The target was a bacterial DUF2442 domain-containing protein.

Target sequence: MDVLHVSVLPDFILRLDYANGEQRQFDMKPLLQMSPWNRIAAPERFEKAYIDYGTVVWPGNIDIAPETLYADSIPLPRPSGQRVSA

Starting nanobody, numbered sequentially along its chain: EVQLVESGGGLVQPGGSLTLSCAASGFTISTYMMAWYRQAPGKKRELVAGVLRAGMAGYMDSVKGRFTISRDNAKNSVYLQMNSLRAEDTAVYYCAAINLITSEIDYWGQGTLVTVSS

Predicted starting complex, target first:
């Protein structure tokens, strides 16, 4: 499942917008002690997350598997004001 | 009753290998990040490795390249393959189930002792 857009939220949380229209939230805190994510465990480095090759990447070739982002994230309710149509 | 039961600990020489197993009962591990922690005498319990639901694994720098964590959700079990063991790996090893919603450990195992001694 490809991620189209990532937003960094406080407390090392990622908001993820997926190609299928889902919005999900992923908590990075359980990973931050472990290599390689310990290298982005400071807010100024964590905030530099971006999308490349369908997943979340940080400078230094640090990434997270797209299947993990989907499987281990929490779904968010779809915004009701965004899709009132048809 | 919820339990995590570790096994496979023992005495091993430096450079040797051991495989630890952790069997869960009373709950399924499929919704948890599973992890191994260890506690050496006189030290605080520390994270060793974790494996997420989809199988992505992470390691503390001190064990990366020597240890491999894996999970088998069908067997409700987690494993830690430990290679190239060193004296500083001597510790009681604990299996833990980490709740990804709360980021807290919901369950701990009883521990299995690994002694690395020449």
């Amino acid at each position: 499942m490809d991620v189209l857009h990532v937003s960094v939220l406080p407390d090392f949380i990622l908001r993820l917008d997926y190609a299928n229209g889902e919005q999900r939230q992923f908590d990075m805190k359980p990973l931050l002690q472990m290599s390689p994510w310990n290298r982005i465990a400071a807010p100024e480095r964590f905030e530099k997350a971006y999308i490349d090759y369908g997943t979340v990447v940080w400078p230094g070739n640090i990434d997270i598997a797209p299947e993990t982002l989907y499987a281990d994230s929490i779904p968010l309710p779809r915004p009701s004001g965004q899709r009132v149509s048809a | 009753e919820v339990q995590l039961v570790e096994s496979g600990g023992g005495l091993v020489q430096p450079g040797g290998s051991l495989t630890l197993s952790c069997a869960a009962s009373g709950f399924t591990i499929s919704t948890y990040m599973m992890a191994w922690y260890r506690q050496a005498p006189g030290k605080k319990r520390e994270l060793v490795a974790g494996v997420l639901r989809a199988g992505m694994a992470g390691y503390m720098d001190s064990v990366k390249g020597r240890f491999t964590i894996s999970r088998d959700n069908a067997k409700n079990s987690v494993y830690l393959q430990m290679n190239s063991l060193r004296a500083e790996d001597t510790a009681v090893y604990y299996c833990a189930a980490i709740n990804l919603i709360t980021s807290e450990i919901d369950y701990w195992g009883q521990g299995t002792l690994v002694t690395v001694s020449s």

All structures and binding effects described here came from computation, not from measurement.

The first variant had leucine in place of the binder's Tyr59, a CDR2 residue whose backbone hydrogen-bonded to the backbone of target Ser35. The mutation was predicted to be inconsequential, and the starting design was retained. Leucine made the same hydrogen bond. A bond between backbones needs no particular side chain, which probably explained why the ring was dispensable.

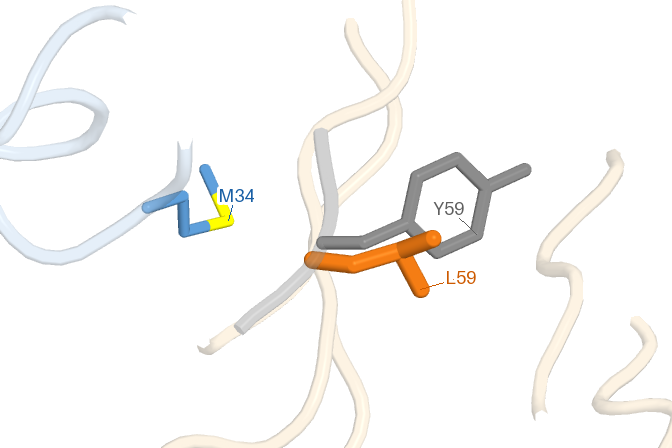
Leucine in place of binder Tyr59 near target Met34, with the old side chain in gray, the new one in orange and the target in blue. These views use one predicted model apiece and draw its polar contacts as dashes; a bond that most other predictions lack is treated as absent in the text.

Next came phenylalanine in place of Gly58, a CDR2 residue that only grazed target Met34, Ser35 and Trp37. In this variant, the predicted interaction with the target was greatly weakened, and glycine stayed. No reliable bound structure emerged. Glycine has no side chain, so its sparse contacts may have concealed a close approach with no room for a ring.

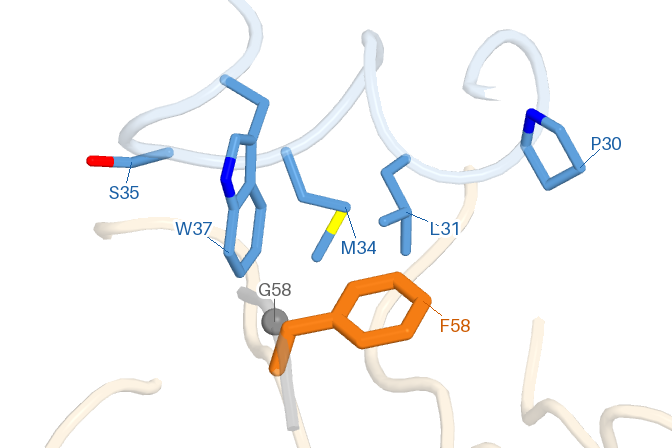
Phenylalanine in place of binder Gly58, with target Met34, Ser35 and Trp37.

Tryptophan in place of the binder's Tyr59 revisited the residue that paired backbones with target Ser35. The binder ended up with weaker predicted binding than the starting design, so tyrosine stayed. Tryptophan kept the backbone bond and rested against Ser35, but the binder's framework residue Lys64 lost its hydrogen bond to that serine. The larger ring may have gained its contact at a neighbor's expense.

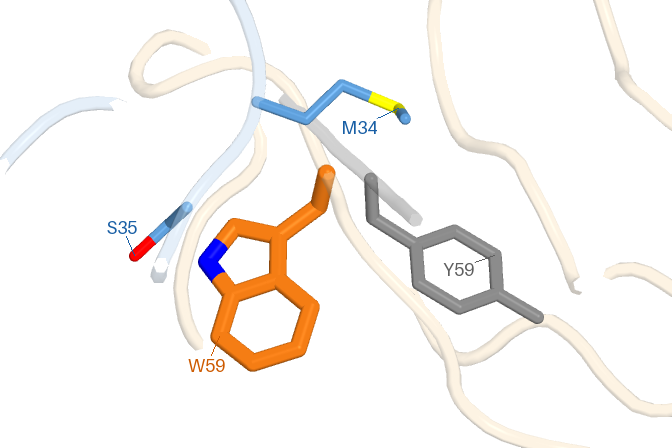
Tryptophan in place of binder Tyr59, beside target Met34 and Ser35.

Alanine in place of Met56 shortened a CDR2 side chain that lay among target Leu31, Trp37, Ile64 and Thr68. The computed verdict was detrimental, and methionine was retained. Alanine reached only Thr68. The likely cost was leaving a largely hydrophobic patch uncovered, where the long, flexible methionine had shielded it from water.

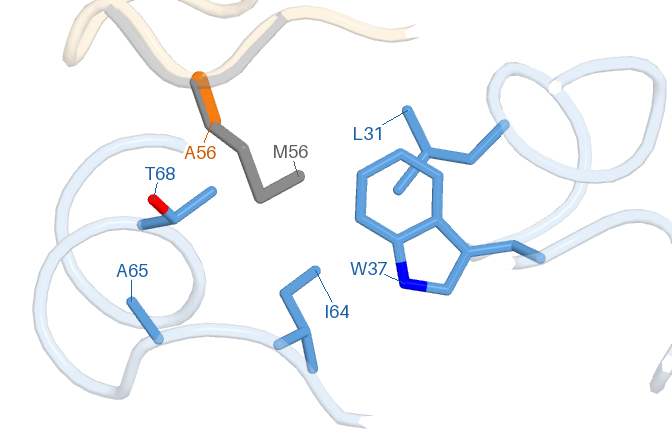
Alanine in place of binder Met56, with target Leu31, Trp37, Ile64 and Thr68.

In CDR3, valine in place of Ser103 changed a residue that hydrogen-bonded to target Asp27. In this variant, the predicted interaction was strengthened, making it the best design so far. Valine gave up the hydrogen bond and instead pressed against target Asp27 and Pro30. An exposed hydrogen bond often earns little because water offers alternatives, so covering the nonpolar proline ring was plausibly worth more.

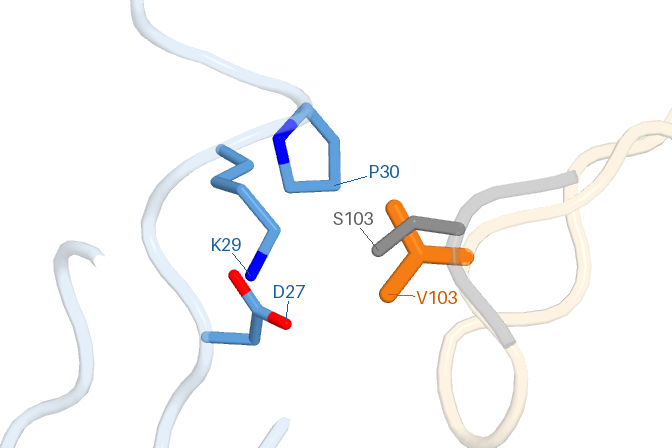
Valine in place of binder Ser103, near target Asp27, Lys29 and Pro30.

Two CDR2 mutations were then added together: leucine in place of Ala54, which contacted target Glu67, and threonine in place of Ala57, which just brushed target Trp37. With this pair, the nanobody was expected to bind better, and both were carried forward. Leu54 reached target Ala71 as well as Glu67, while Thr57 remained at the margin of Trp37.

Elsewhere, binder Met33 gained contact with target Leu31, and binder Arg53 exchanged its backbone hydrogen bond to target Asp72 for a salt bridge. Broader coverage of the target helix and the charge pairing may both have helped, but neither mutation could be credited alone.

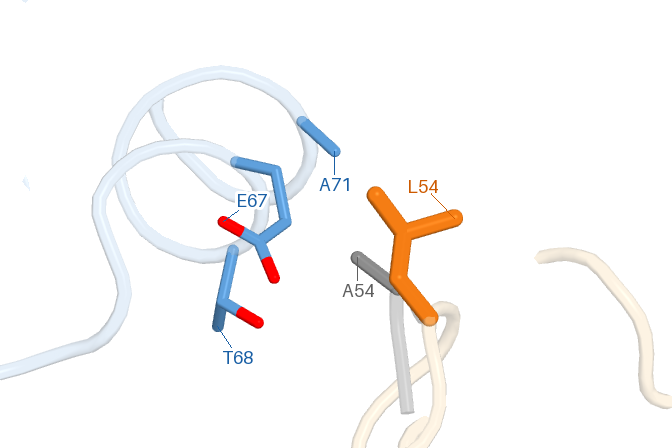
Leucine in place of binder Ala54, with target Glu67, Thr68 and Ala71.

Glutamine in place of the binder's Gly58 put a polar side chain where glycine had skimmed target Met34, Ser35 and Trp37. The prediction was strongly detrimental, and the mutation was dropped. The binder could not be placed on the target with confidence. Since flexible glutamine fared like aromatic phenylalanine, lack of space seemed a likelier cause than polarity.

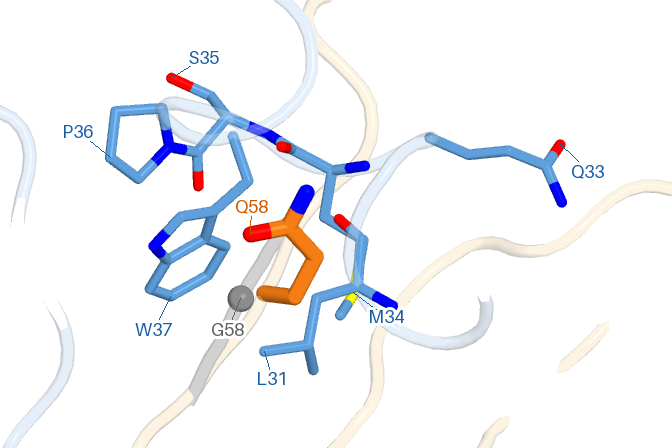
Glutamine in place of binder Gly58, overlaid on the earlier design's pose, with target Met34, Ser35 and Trp37.

Asparagine in place of Leu52 altered a CDR2 residue that sat against target Leu31 and Thr68. In this variant, the modelled interaction was far weaker than in the best design so far, so leucine stayed. The bound arrangement was too uncertain to give new contacts. The two side chains are similar in size, suggesting that the problem was burying a polar amide against a mostly nonpolar surface.

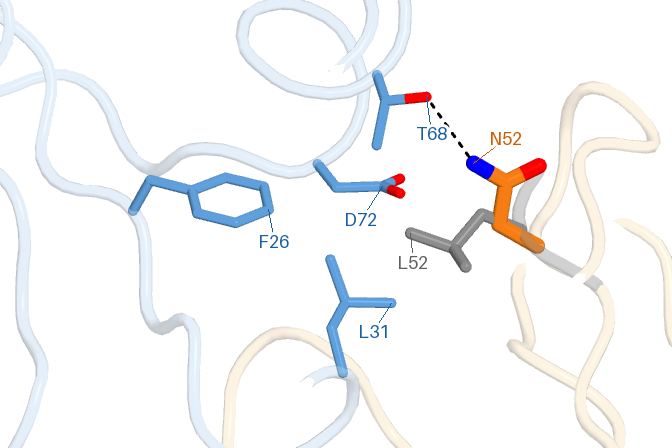
Asparagine in place of binder Leu52, with target Phe26, Leu31, Thr68 and Asp72.

Another variant had methionine in place of the binder's Gly58, which lightly touched target Met34, Ser35 and Trp37. The binder ended up with much poorer predicted binding, and glycine was again kept. No dependable complex was obtained. Even a pliable hydrophobic chain beside hydrophobic target residues apparently could not fit.

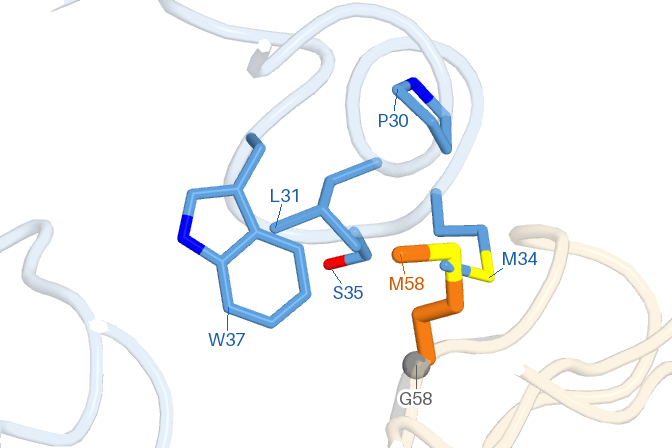
Methionine in place of binder Gly58, overlaid on the earlier design's pose, with target Leu31, Met34, Ser35 and Trp37.

The next variant combined two CDR2 mutations: asparagine in place of Gly50, which scarcely met target Met34, and asparagine in place of Leu54, which lay against target Glu67 and Ala71. The pair was computed to be highly detrimental, and neither was kept. Without a trustworthy bound structure, the new contacts were unknown. Crowding at position 50, lost nonpolar contact at position 54, or both could have been responsible.

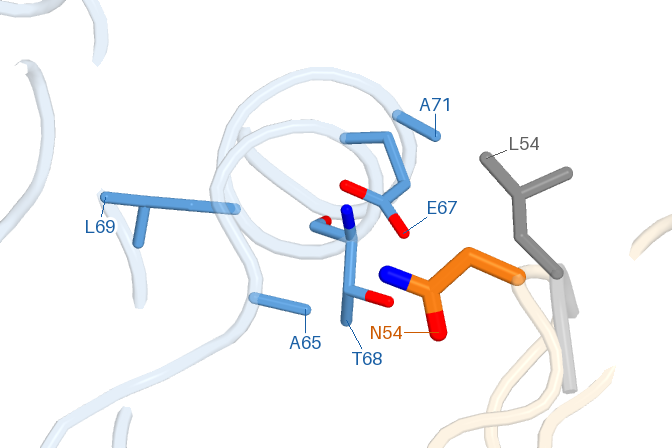
Asparagine in place of binder Leu54, overlaid on the earlier design's pose, with target Glu67, Thr68 and Ala71.

Leucine in place of Arg53 changed the CDR2 residue that hydrogen-bonded to the backbone of target Ala71 and formed a salt bridge with target Asp72. In this variant, the predicted interaction was sharply weakened, and arginine stayed. Leucine still touched Asp72 and bonded to it through its own backbone, but the salt bridge and the bond to Ala71 were gone. Nonpolar contact seemed a poor substitute for a positively charged hydrogen-bond donor beside this acidic residue.

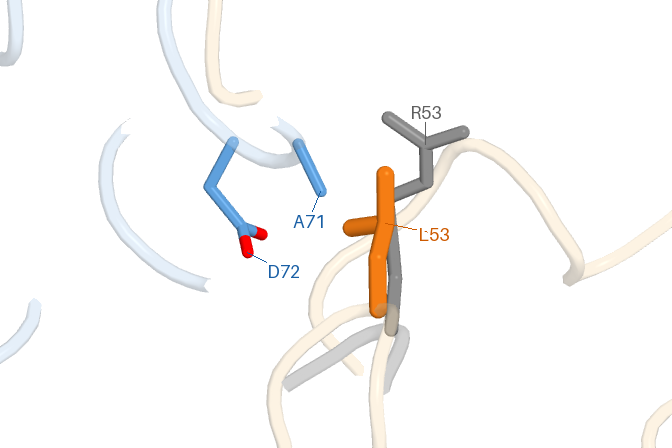
Leucine in place of binder Arg53, beside target Ala71 and Asp72.

In CDR3, methionine in place of Leu100 altered a residue in contact with target Pro30 and Asp72. The nanobody came out binding better in the prediction, and this became the best design so far. Methionine kept those contacts and also reached target Phe26. Its longer, unbranched chain probably supplied the reach, and its sulfur-containing end is generally a good partner for aromatic rings.

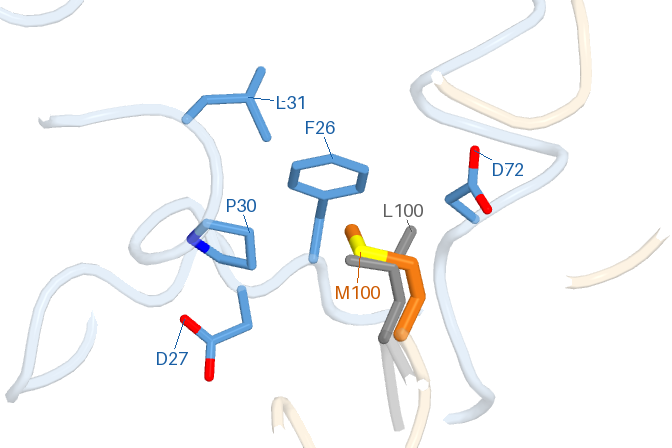
Methionine in place of binder Leu100, with target Phe26, Pro30 and Asp72.

Glutamate in place of the binder's Val103 returned to the position resting on target Asp27 and Pro30. The predicted effect was detrimental, so valine was retained. Glutamate touched the same residues but brought its negative charge close to that of Asp27, and binder Met33 lost contact with Pro30. Repulsion between the carboxylates was the likeliest explanation.

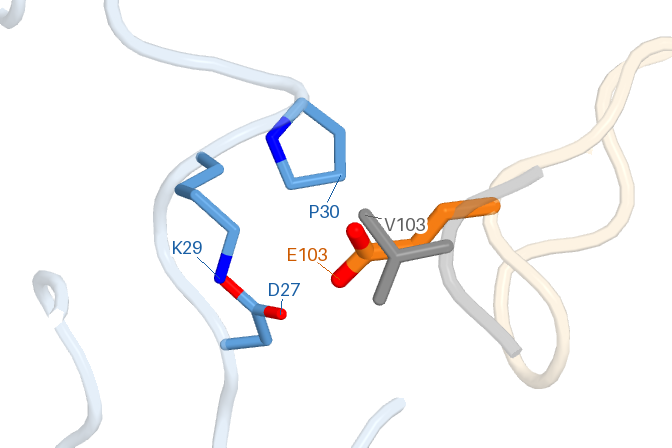
Glutamate in place of binder Val103, near target Asp27, Lys29 and Pro30.

Valine in place of Ile101 trimmed one carbon from a CDR3 side chain that leaned on target Ile74. In this variant, the predicted interaction was preserved, and with no clear gain, isoleucine stayed. Valine still met Ile74, and binder Leu52 picked up contact with target Asp72. Either branched hydrophobic residue appeared sufficient here.

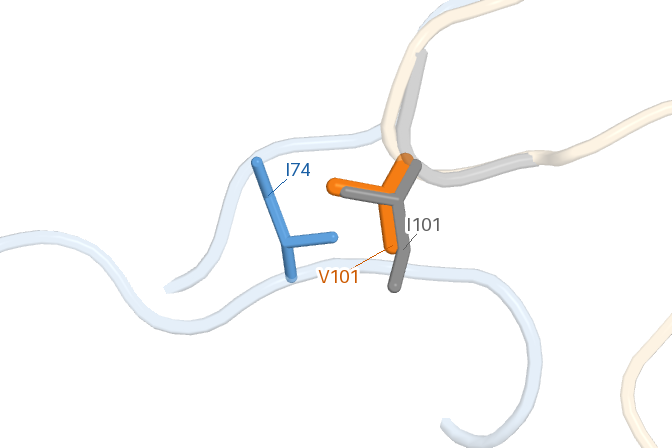
Valine in place of binder Ile101, beside target Ile74.

In CDR1, isoleucine in place of Met33 changed a residue that lay against target Pro30. The binder ended up with far weaker computed binding, and methionine was kept. Isoleucine hardly reached Pro30. In the binder's framework, Met60 lost contact with target Met34, while Leu47 gained contact with target Gln33. Hydrophobicity alone was apparently not enough, perhaps because a shorter chain branched near the backbone could not follow methionine's path.

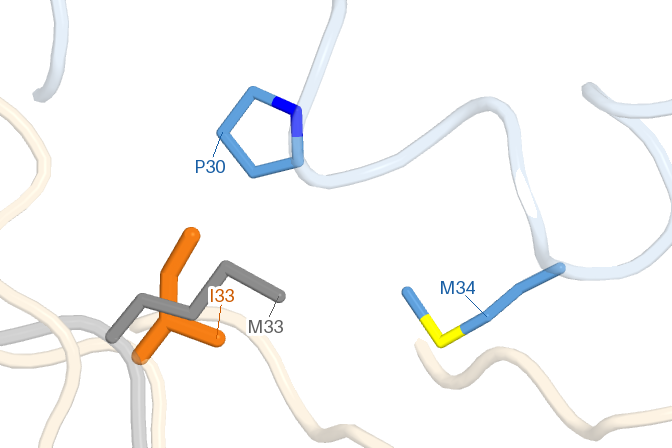
Isoleucine in place of binder Met33, with target Pro30 and Met34.

Arginine in place of the binder's Gly58 introduced a positive charge where there had been only faint contact with target Met34, Ser35 and Trp37. The mutation was predicted to be severely detrimental and was discarded. It yielded no credible binding arrangement. Aromatic, polar, aliphatic and charged side chains had all fared alike, pointing to a need for glycine's small size or its backbone freedom.

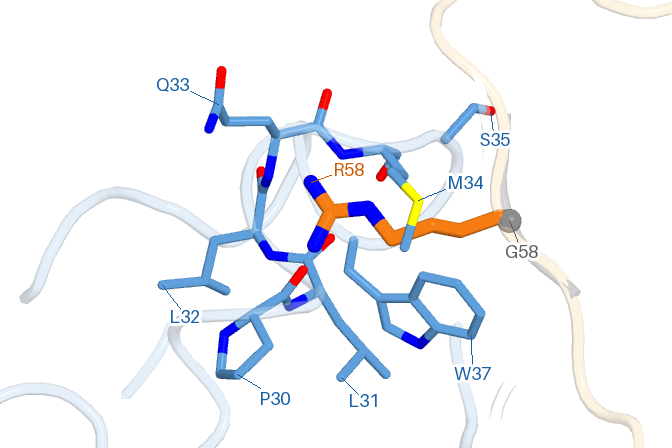
Arginine in place of binder Gly58, overlaid on the earlier design's pose, with target Met34, Ser35 and Trp37.

Serine in place of the binder's Met33 put a small polar residue where methionine had covered target Pro30. In this variant, the modelled interaction was greatly weakened, and methionine remained. Serine lost Pro30 and made only a glancing contact with target Asp72. Together with the isoleucine result, this suggested that the position needed a long nonpolar side chain.

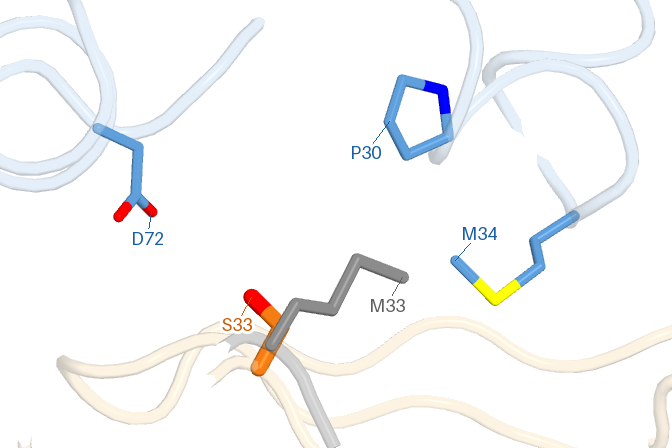
Serine in place of binder Met33, with target Pro30, Met34 and Asp72.

The best design overall carried leucine in place of Ala54, threonine in place of Ala57, methionine in place of Leu100 and valine in place of Ser103. It was predicted to bind far better than the starting nanobody, and its interface was modelled with confidence.

Final sequence: EVQLVESGGGLVQPGGSLTLSCAASGFTISTYMMAWYRQAPGKKRELVAGVLRLGMTGYMDSVKGRFTISRDNAKNSVYLQMNSLRAEDTAVYYCAAINMITVEIDYWGQGTLVTVSS

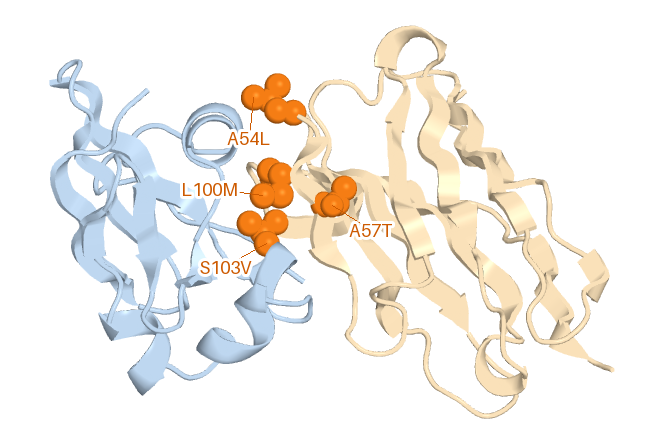
The whole final complex, with the target in pale blue, the binder in pale orange and the side chains that differ from the start as orange spheres.

Against this target, the predictions favored nonpolar side chains long enough to cover the surface around target Pro30 and Leu31. Binder Met33 and Met100 reached Pro30, with Met100 extending to target Phe26, while binder Leu52 and Met56 covered target Leu31 and Thr68, with Met56 extending to Trp37 and Ile64. Valine was preferred at binder position 103, and either isoleucine or valine served at 101. Binder Leu54 and Thr57 were favored as a pair, their separate contributions unresolved.

Among polar features, the predictions favored arginine over leucine at binder position 53, beside target Asp72, although the final model showed them in contact without the salt bridge. Target Ser35 was held by hydrogen bonds from the binder's Lys64 and the backbone of position 59, where tyrosine or leucine served, and binder Asp61 bonded to target Asn38.

The changes to avoid in the binder, by these predictions, were a side chain at position 58, a shorter residue at 33 or 56, a polar amide at 52, tryptophan at 59, asparagines at 50 and 54 together, and a negative charge at 103 facing target Asp27.